# Shaping a minibinder for trafficking protein particle complex subunit 2-like protein

The target is trafficking protein particle complex subunit 2-like protein, a component of the TRAPP membrane-trafficking machinery. Its site is a helix bearing both hydrophobic and polar side chains, flanked by loops.

Target sequence: MHLQILQVYFSDMALCVAVVSKENAPKYVTSLNPEDELQIQYEIHSSIDFVEEKLKTGKKDMRDLYLGLLYSTEDHKIYGYVTNTKVKFFVVIDSSNLLLRDNEIRFMFRKLHTAYTDLMCNPFYIPGDYITSENFNKVARGILTGNS

Starting binder, 93 residues: GRMSLQEMFAELGELARRLAAPGLSRAERYRLLRRIFRVLARVRRRYAVRLRIRAAPGGLEVTFRDRDGRIRTYRIDRRTHRAVLIAERRAPQ

Predicted structure:
């Protein structure tokens, strides 16, 4: 119990995980605190332009899907990741969190991408639909709470 | 034409009204949210260096810090589309 409590307090914690389609339509959103979700969704919407700018430079390594920090406010840092099919993942971190390193955020995105790929392999999933997969949600919620 | 701040808040009120309608599909809800976010982007671009939004009973609250450091919070009523200034302070320099 004590070690598990320390792991939660020092593990990677995110405020929000989101997925949008190639057309920037929302496919999934989950937040640690529902009261902040509207503001965070607005900030994610604002960060989409920065995704487009990073893709437009033409120097992006196609095998490195991680975009890094897209947008920062006093309260939130929004990190991005784009698949080869142009589906975008966002992870939002509290700006006061000084303990998270870039590699930890990269790992969050790799977990999300793996779960997304597993979902796409399900023959009953209709591409373009909102994500309601229990497994995907479990992975995304684990990222919010640091339980992965 | 340029829309005034009051006109942008009225648009936000109408969009909040639609968002509160019963029976919205998930897709309709997200389409309305994206329209709200586009209006907020226009408000921020023209009037603010920082903008926050939250849901409130009967509408929305928008807080923004202008270029003079003045922080204002408006309550936008989704039925009347009226915006009322409910808080104001000056940010530290």
């Amino acid at each position: 119990m004590h070690l598990q409590i320390l792991q939660v307090y020092f593990s990677d914690m995110a405020l929000c995980v989101a997925v949008v389609s190639k057309e920037n339509a929302p496919k999934y959103v989950t937040s640690l605190n529902p009261e902040d979700e509207l503001q965070i969704q607005y900030e994610i919407h604002s960060s989409i332009d920065f995704v487009e700018e990073k893709l437009k430079t033409g120097k992006k390594d196609m095998r490195d899907l991680y975009l890094g920090l897209l947008y920062s406010t006093e309260d939130h840092k929004i990190y991005g990741y784009v698949t080869n099919t142009k589906v975008k993942f966002f992870v939002v971190i509290d700006s006061s969190n000084l303990l998270l390193r870039d590699n930890e955020i990269r790992f969050m995105f790799r977990k999300l991408h793996t779960a997304y790929t597993d979902l796409m392999c399900n023959p009953f999933y209709i591409p373009g639909d909102y994500i309601t997969s229990e497994n995907f949600n479990k992975v995304a919620r684990g990222i919010l709470t640091g339980n992965s | 034409g340029r829309m005034s701040l009051q006109e942008m808040f009225a648009e936000l009120g109408e969009l909040a009204r639609r968002l509160a309608a019963p029976g919205l599909s998930r897709a309709e809800r997200y389409r309305l949210l994206r329209r709200i976010f586009r209006v907020l982007a226009r408000v921020r671009r023209r009037y603010a260096v920082r903008l926050r939004i939250r849901a409130a009973p009967g509408g929305l609250e928008v807080t923004f810090r202008d270029r003079d450091g003045r922080i204002r919070t408006y309550r936008i009523d989704r039925r009347t589309h009226r915006a009322v200034l409910i808080a104001e302070r000056r940010a530290p320099q």

Initially, the binder's second helix sets F37 against target L38, Q41, Y42 and H45, while binder R26 and Y30 reach target Y130. The binder's first strand, from R50 to I53, meets the same target helix and the acidic loop residues E74 and D75.

All structures and outcomes here are computed predictions, not laboratory measurements. Each step makes swaps in the running best binder, beginning with the starting design.

## 1. What does L51W + I53F do?

Result: Predicted binding is much weaker, so the starting design stays. Originally, binder L51 rests on target Y42 and binder I53 on target L38. With aromatics at both strand positions, the binder cannot be placed reliably, possibly because the rings crowd the target helix.

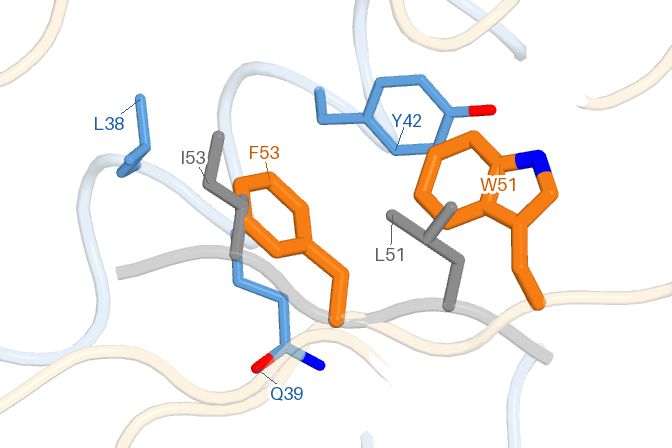
Binder swaps L51W + I53F beside target L38, Q39 and Y42, with old side chains gray, new ones orange and target residues blue. Here and below, any dashes link polar atoms that lie close in one sampled model; the text counts only contacts that most of the models share.

## 2. How does A41S + I53V fare?

Result: The pair is expected to enhance affinity and becomes the running best. Binder V53 keeps the contact with target L38 and the backbone hydrogen bond to Q39, and adds packing against Y42. On the binder's helix, S41 only grazes the target. The smaller valine may seat the strand better, though neither swap is tested alone.

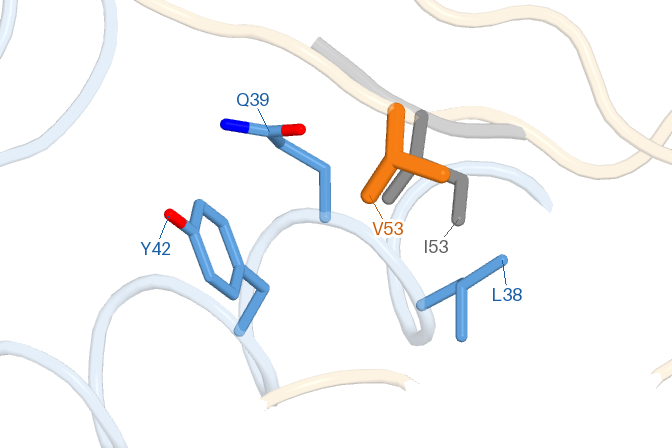
Binder I53V with target L38, Q39 and Y42.

## 3. What follows from V53I + R54E?

Result: The variant ranks far lower and is dropped. Restoring binder I53 loses its packing against target Y42, while position 54 only brushes target L38 either way. The extra methylene may fit poorly, or the charge reversal may be unwelcome near an acidic surface.

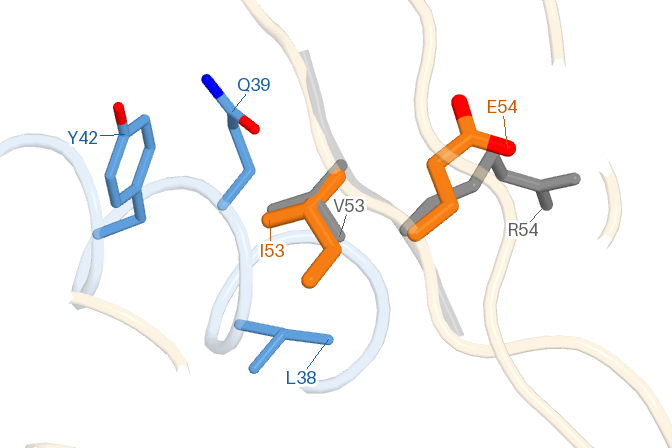
Binder V53I + R54E near target L38, Q39 and Y42.

## 4. What about R26L + L33W + F37V + R52K?

Result: This is a predicted loss, and the running best stands. Binder W33 gains packing on target V29, E37 and Q41, and binder K52 forms salt bridges to target E74 and D75. However, binder position 37 loses target L38, and position 26 loses target Y130. The additions apparently fail to compensate.

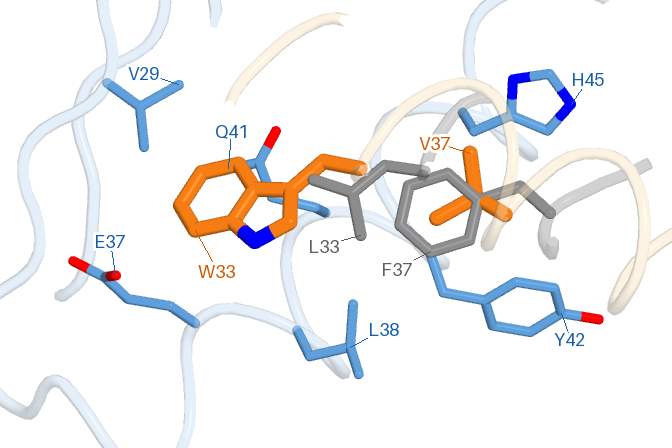
Binder L33W + F37V with target V29, E37, L38, Q41, Y42 and H45.

## 5. Where does R38S + R44Y lead?

Result: It is predicted to destabilize the complex greatly and is not kept. Binder R44 had hydrogen bonded to target Y71. The tyrosine instead lies against target Y42, H45, S46 and D49, hydrogen bonding to D49, while binder S38 has no lasting contact. The binder shifts, and its F37 leaves target L38, suggesting that local gains come at the expense of the wider fit.

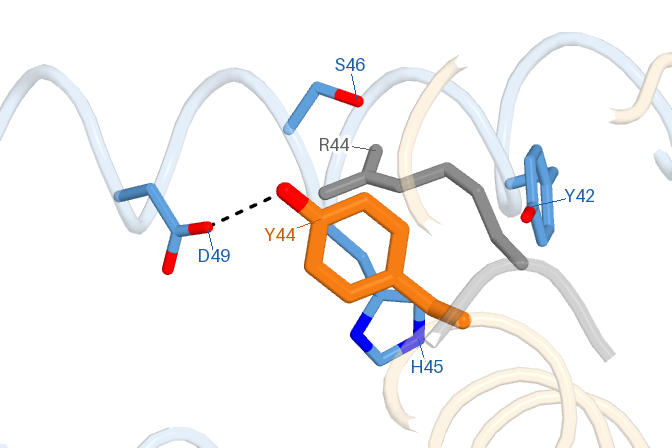
Binder R44Y beside target Y42, H45, S46 and D49, with the old binder overlaid on the new pose.

## 6. What is the effect of Y30H + L33I + F37Y + L60M?

Result: These swaps are expected to reduce affinity sharply and are discarded. Beforehand, binder Y30 sits on target P26 and binder F37 on the target helix, with binder L33 and L60 at the margin. No dependable arrangement emerges afterward, so contacts cannot identify the cause.

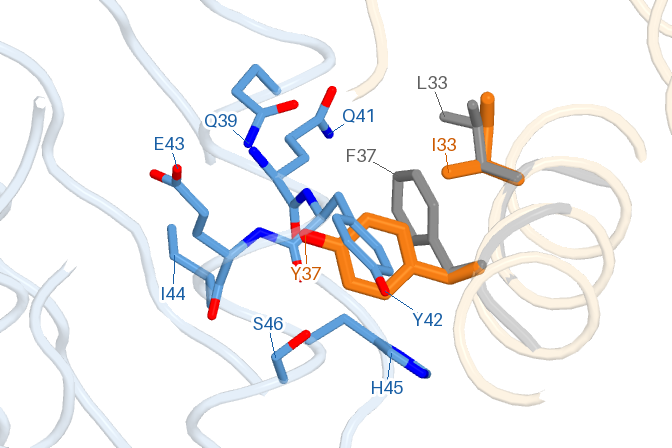
Binder L33I + F37Y overlaid on the earlier pose, near target Q39, Q41, Y42 and H45.

## 7. How does Y30W + I36L + F64L compare?

Result: Predicted binding is stronger, and all three swaps carry forward. Binder W30 covers target A25 as well as P26, plausibly because its larger ring offers that loop more nonpolar surface. Binder L36 skims target L38, while binder L64 makes no consistent contact. Binder R44 also gains a hydrogen bond to target Y42. The credit belongs to the group.

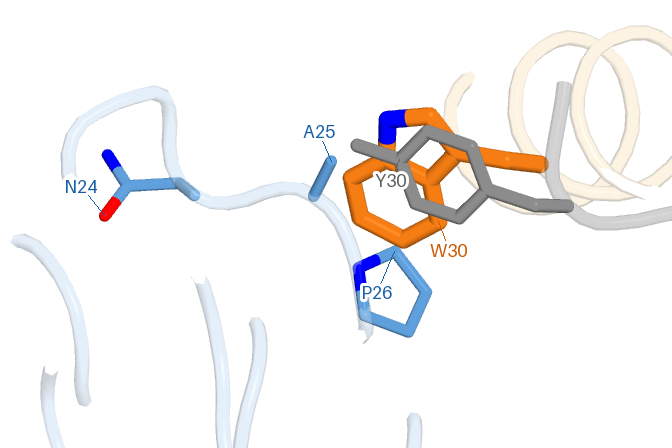
Binder Y30W beside target N24, A25 and P26.

## 8. What happens with R26Q + L33G + L40F + R52K?

Result: A large predicted loss leaves the running best unchanged. Binder F40 still meets target Y42, and binder K52 retains the salt bridge to target D75 but loses Q39. The binder moves, pulling its F37 off target L38 and Q41. Glycine might also loosen the binder's helix.

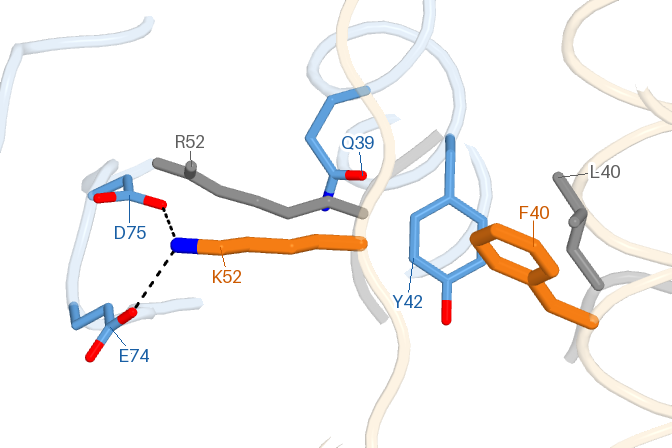
Binder L40F + R52K with target Q39, Y42, E74 and D75.

## 9. What does W30Y + F37L + S41Y + V53I do?

Result: The design ranks much lower and is set aside. It reverses two retained swaps, removes the binder's central ring at 37 and adds bulk at 41, beside target Y42. Its placement is too uncertain to show which change matters.

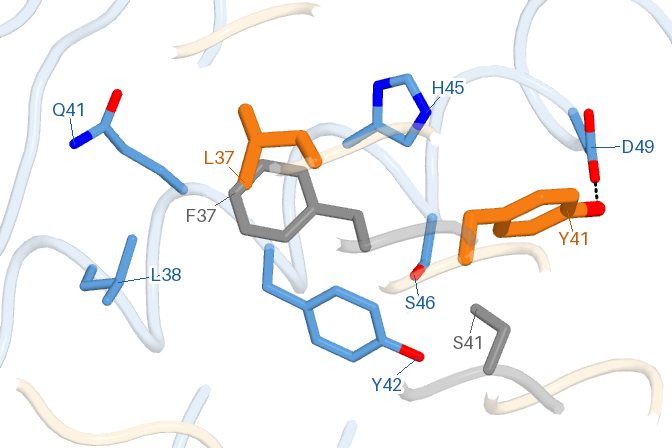
Binder F37L + S41Y near target L38, Q41, Y42, H45, S46 and D49.

## 10. How does L33I + R44F fare?

Result: Predicted binding is weaker, so neither swap stays. Binder I33 loses a faint contact with target L38, and binder F44 only brushes target Y42. Phenylalanine's side chain cannot replace arginine's hydrogen bond to that tyrosine, which may contribute.

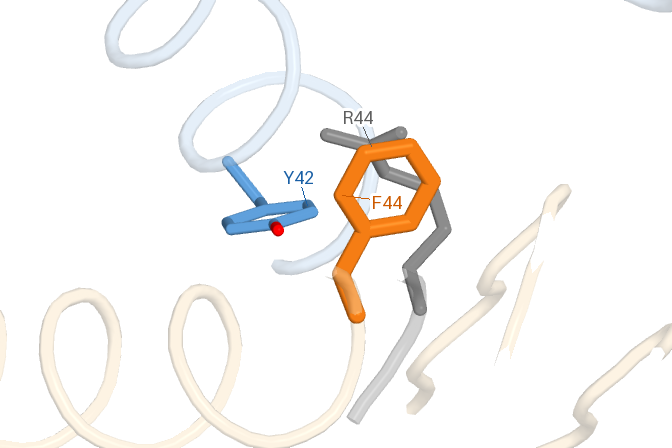
Binder R44F next to target Y42.

## 11. What comes of L33F + F37Y + L40F?

Result: The trio is predicted to destabilize the complex and is dropped. Each ring finds partners: binder F33 reaches target P26, V29, E37 and Q41, while binder Y37 and F40 both meet target Q41 and H45. But the binder repositions, losing its W30 contact with target P26 and its R44 hydrogen bond to target Y42. Those losses may outweigh the new packing.

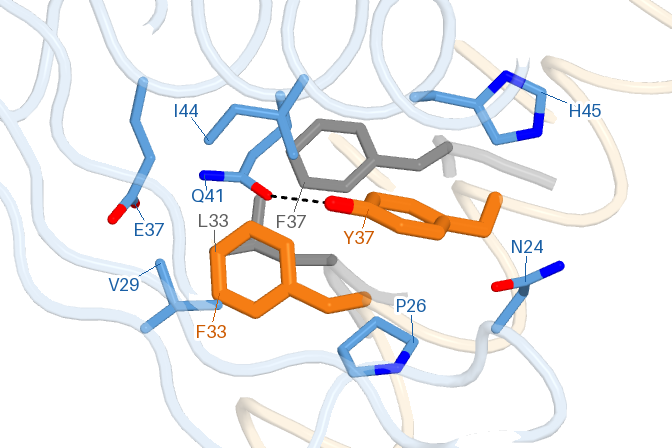
Binder L33F + F37Y near target P26, V29, E37, Q41 and H45, with the old binder overlaid on the new pose.

## 12. What about R26E + F37Y + L60I + R65I?

Result: This set is expected to reduce affinity greatly, and the running best holds. Binder Y37 hydrogen bonds to target Q41 but gives up L38. On the binder's second strand, I65 cannot maintain arginine's salt bridge to target E74. Binder L51 also loses target Y42, so the damage may be spread across the interface.

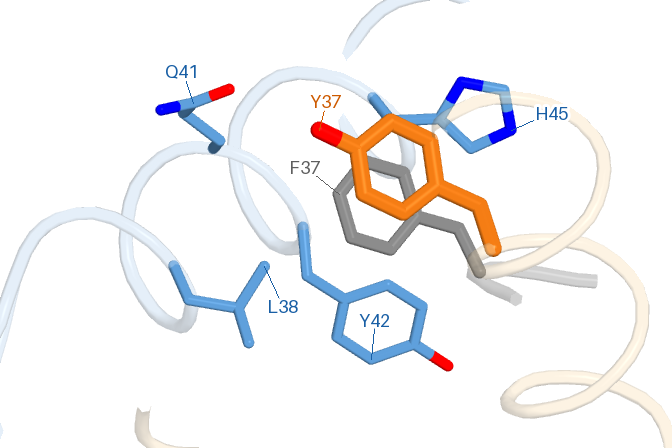
Binder F37Y among target L38, Q41, Y42 and H45.

## 13. Where does F37I + S41F lead?

Result: Predicted binding is far weaker, and the pair is rejected. Binder F41 now lies against target Y42, H45 and S46, but binder I37 lacks the old packing on target L38 and Y42. A ring one helical turn along seems a poor substitute for the original.

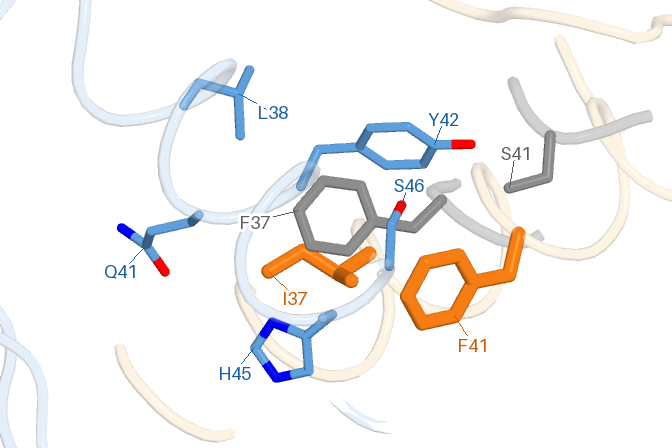
Binder F37I + S41F with target L38, Q41, Y42, H45 and S46.

## 14. What is the effect of R29F + F37L + L51I?

Result: The predicted loss is large, and nothing carries forward. Binder R29 had no regular partner, whereas binder F37 and L51 both pressed against target Y42. Reshaping both may undermine that packing, but the variant yields no trustworthy pose to check.

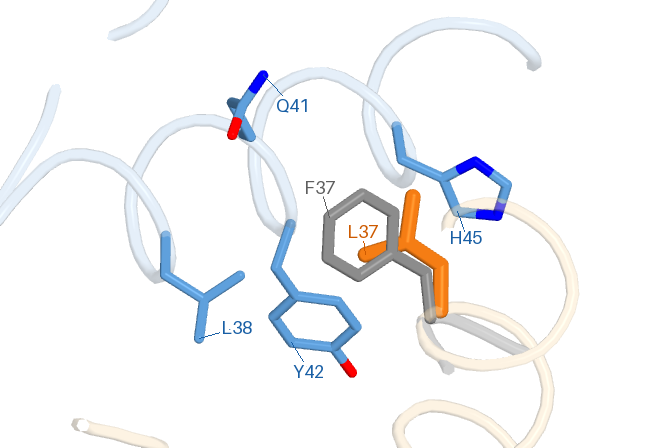
Binder F37L overlaid on the earlier pose, with target L38, Q41, Y42 and H45.

## 15. What happens with R26L + R44E + R50Y + R52Y?

Result: The design ranks higher and becomes the running best. Binder Y50 trades a salt bridge to target E74 for packing along T73, E74 and D75, with a hydrogen bond to D75. Binder Y52 exchanges its salt bridge for a hydrogen bond to target D36 and stays against Q39. Binder L26 still meets target Y130.

Target Y42 keeps a hydrogen bond to binder position 44 and gains backbone hydrogen bonds involving binder L40 and S41. Tyrosine's combination of ring and hydroxyl may suit the acidic edges of the site, although no swap is isolated.

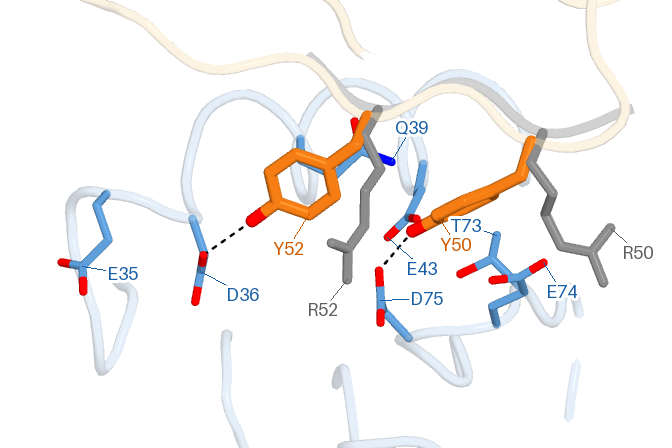
Binder R50Y + R52Y near target D36, Q39, T73, E74 and D75.

## 16. How does R54F + R65H compare?

Result: The pair is predicted to destabilize the complex severely and is not kept. Binder F54 makes only glancing contacts, much as arginine did. Binder H65 loses the salt bridge to target E74, and binder Y50 lets go of target E74 and D75, suggesting a looser hold on that loop.

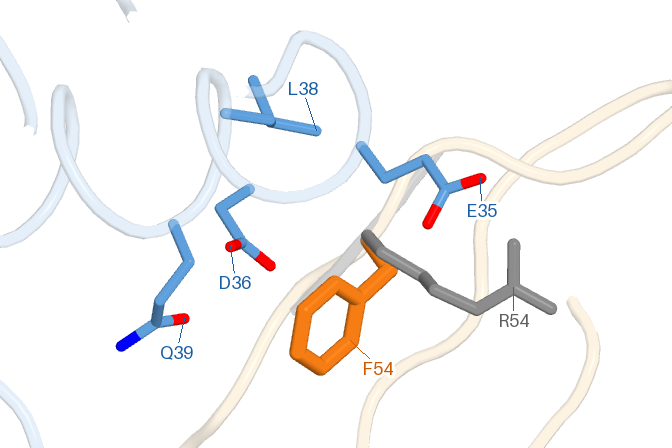
Binder R54F beside target E35, D36, L38 and Q39.

## The overall best design

The step 15 design ranks far higher than the start, with a confidently predicted interface. It carries R26L + Y30W + I36L + A41S + R44E + R50Y + R52Y + I53V + F64L.

Final sequence: GRMSLQEMFAELGELARRLAAPGLSLAERWRLLRRLFRVLSRVERRYAVYLYVRAAPGGLEVTLRDRDGRIRTYRIDRRTHRAVLIAERRAPQ

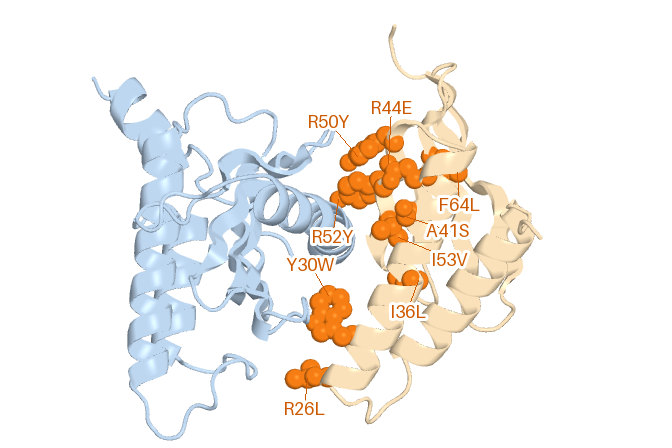
The final complex, with the target pale blue, the binder pale orange and side chains that differ from the start as orange spheres.

## What this target wants

Because swaps always come in groups, preferences at single positions are inferences. At the center, the predictions favor closely fitted hydrophobic side chains: binder F37 across target L38, Q41, Y42 and H45, binder L40 and L51 against target Y42, and a compact binder V53 against target L38 and Q39. Backbone hydrogen bonds tie that strand to target Q39. Beside target Y42, they favor a small binder residue at 41 and a flexible hydrogen-bonding one at 44.

Around the edge, they favor binder W30 on target P26, binder L26 on target Y130, binder tyrosines at 50 and 52 reaching target D75 and D36, and binder R65 paired with target E74.

The predictions argue against replacing binder F37, L51 or R65, enlarging V53, or adding rings at 33, 40, 41 or 44: every variant doing so ranks lower. Several of those variants gain contacts while shedding established ones, so new packing is best judged by what happens to the whole interface.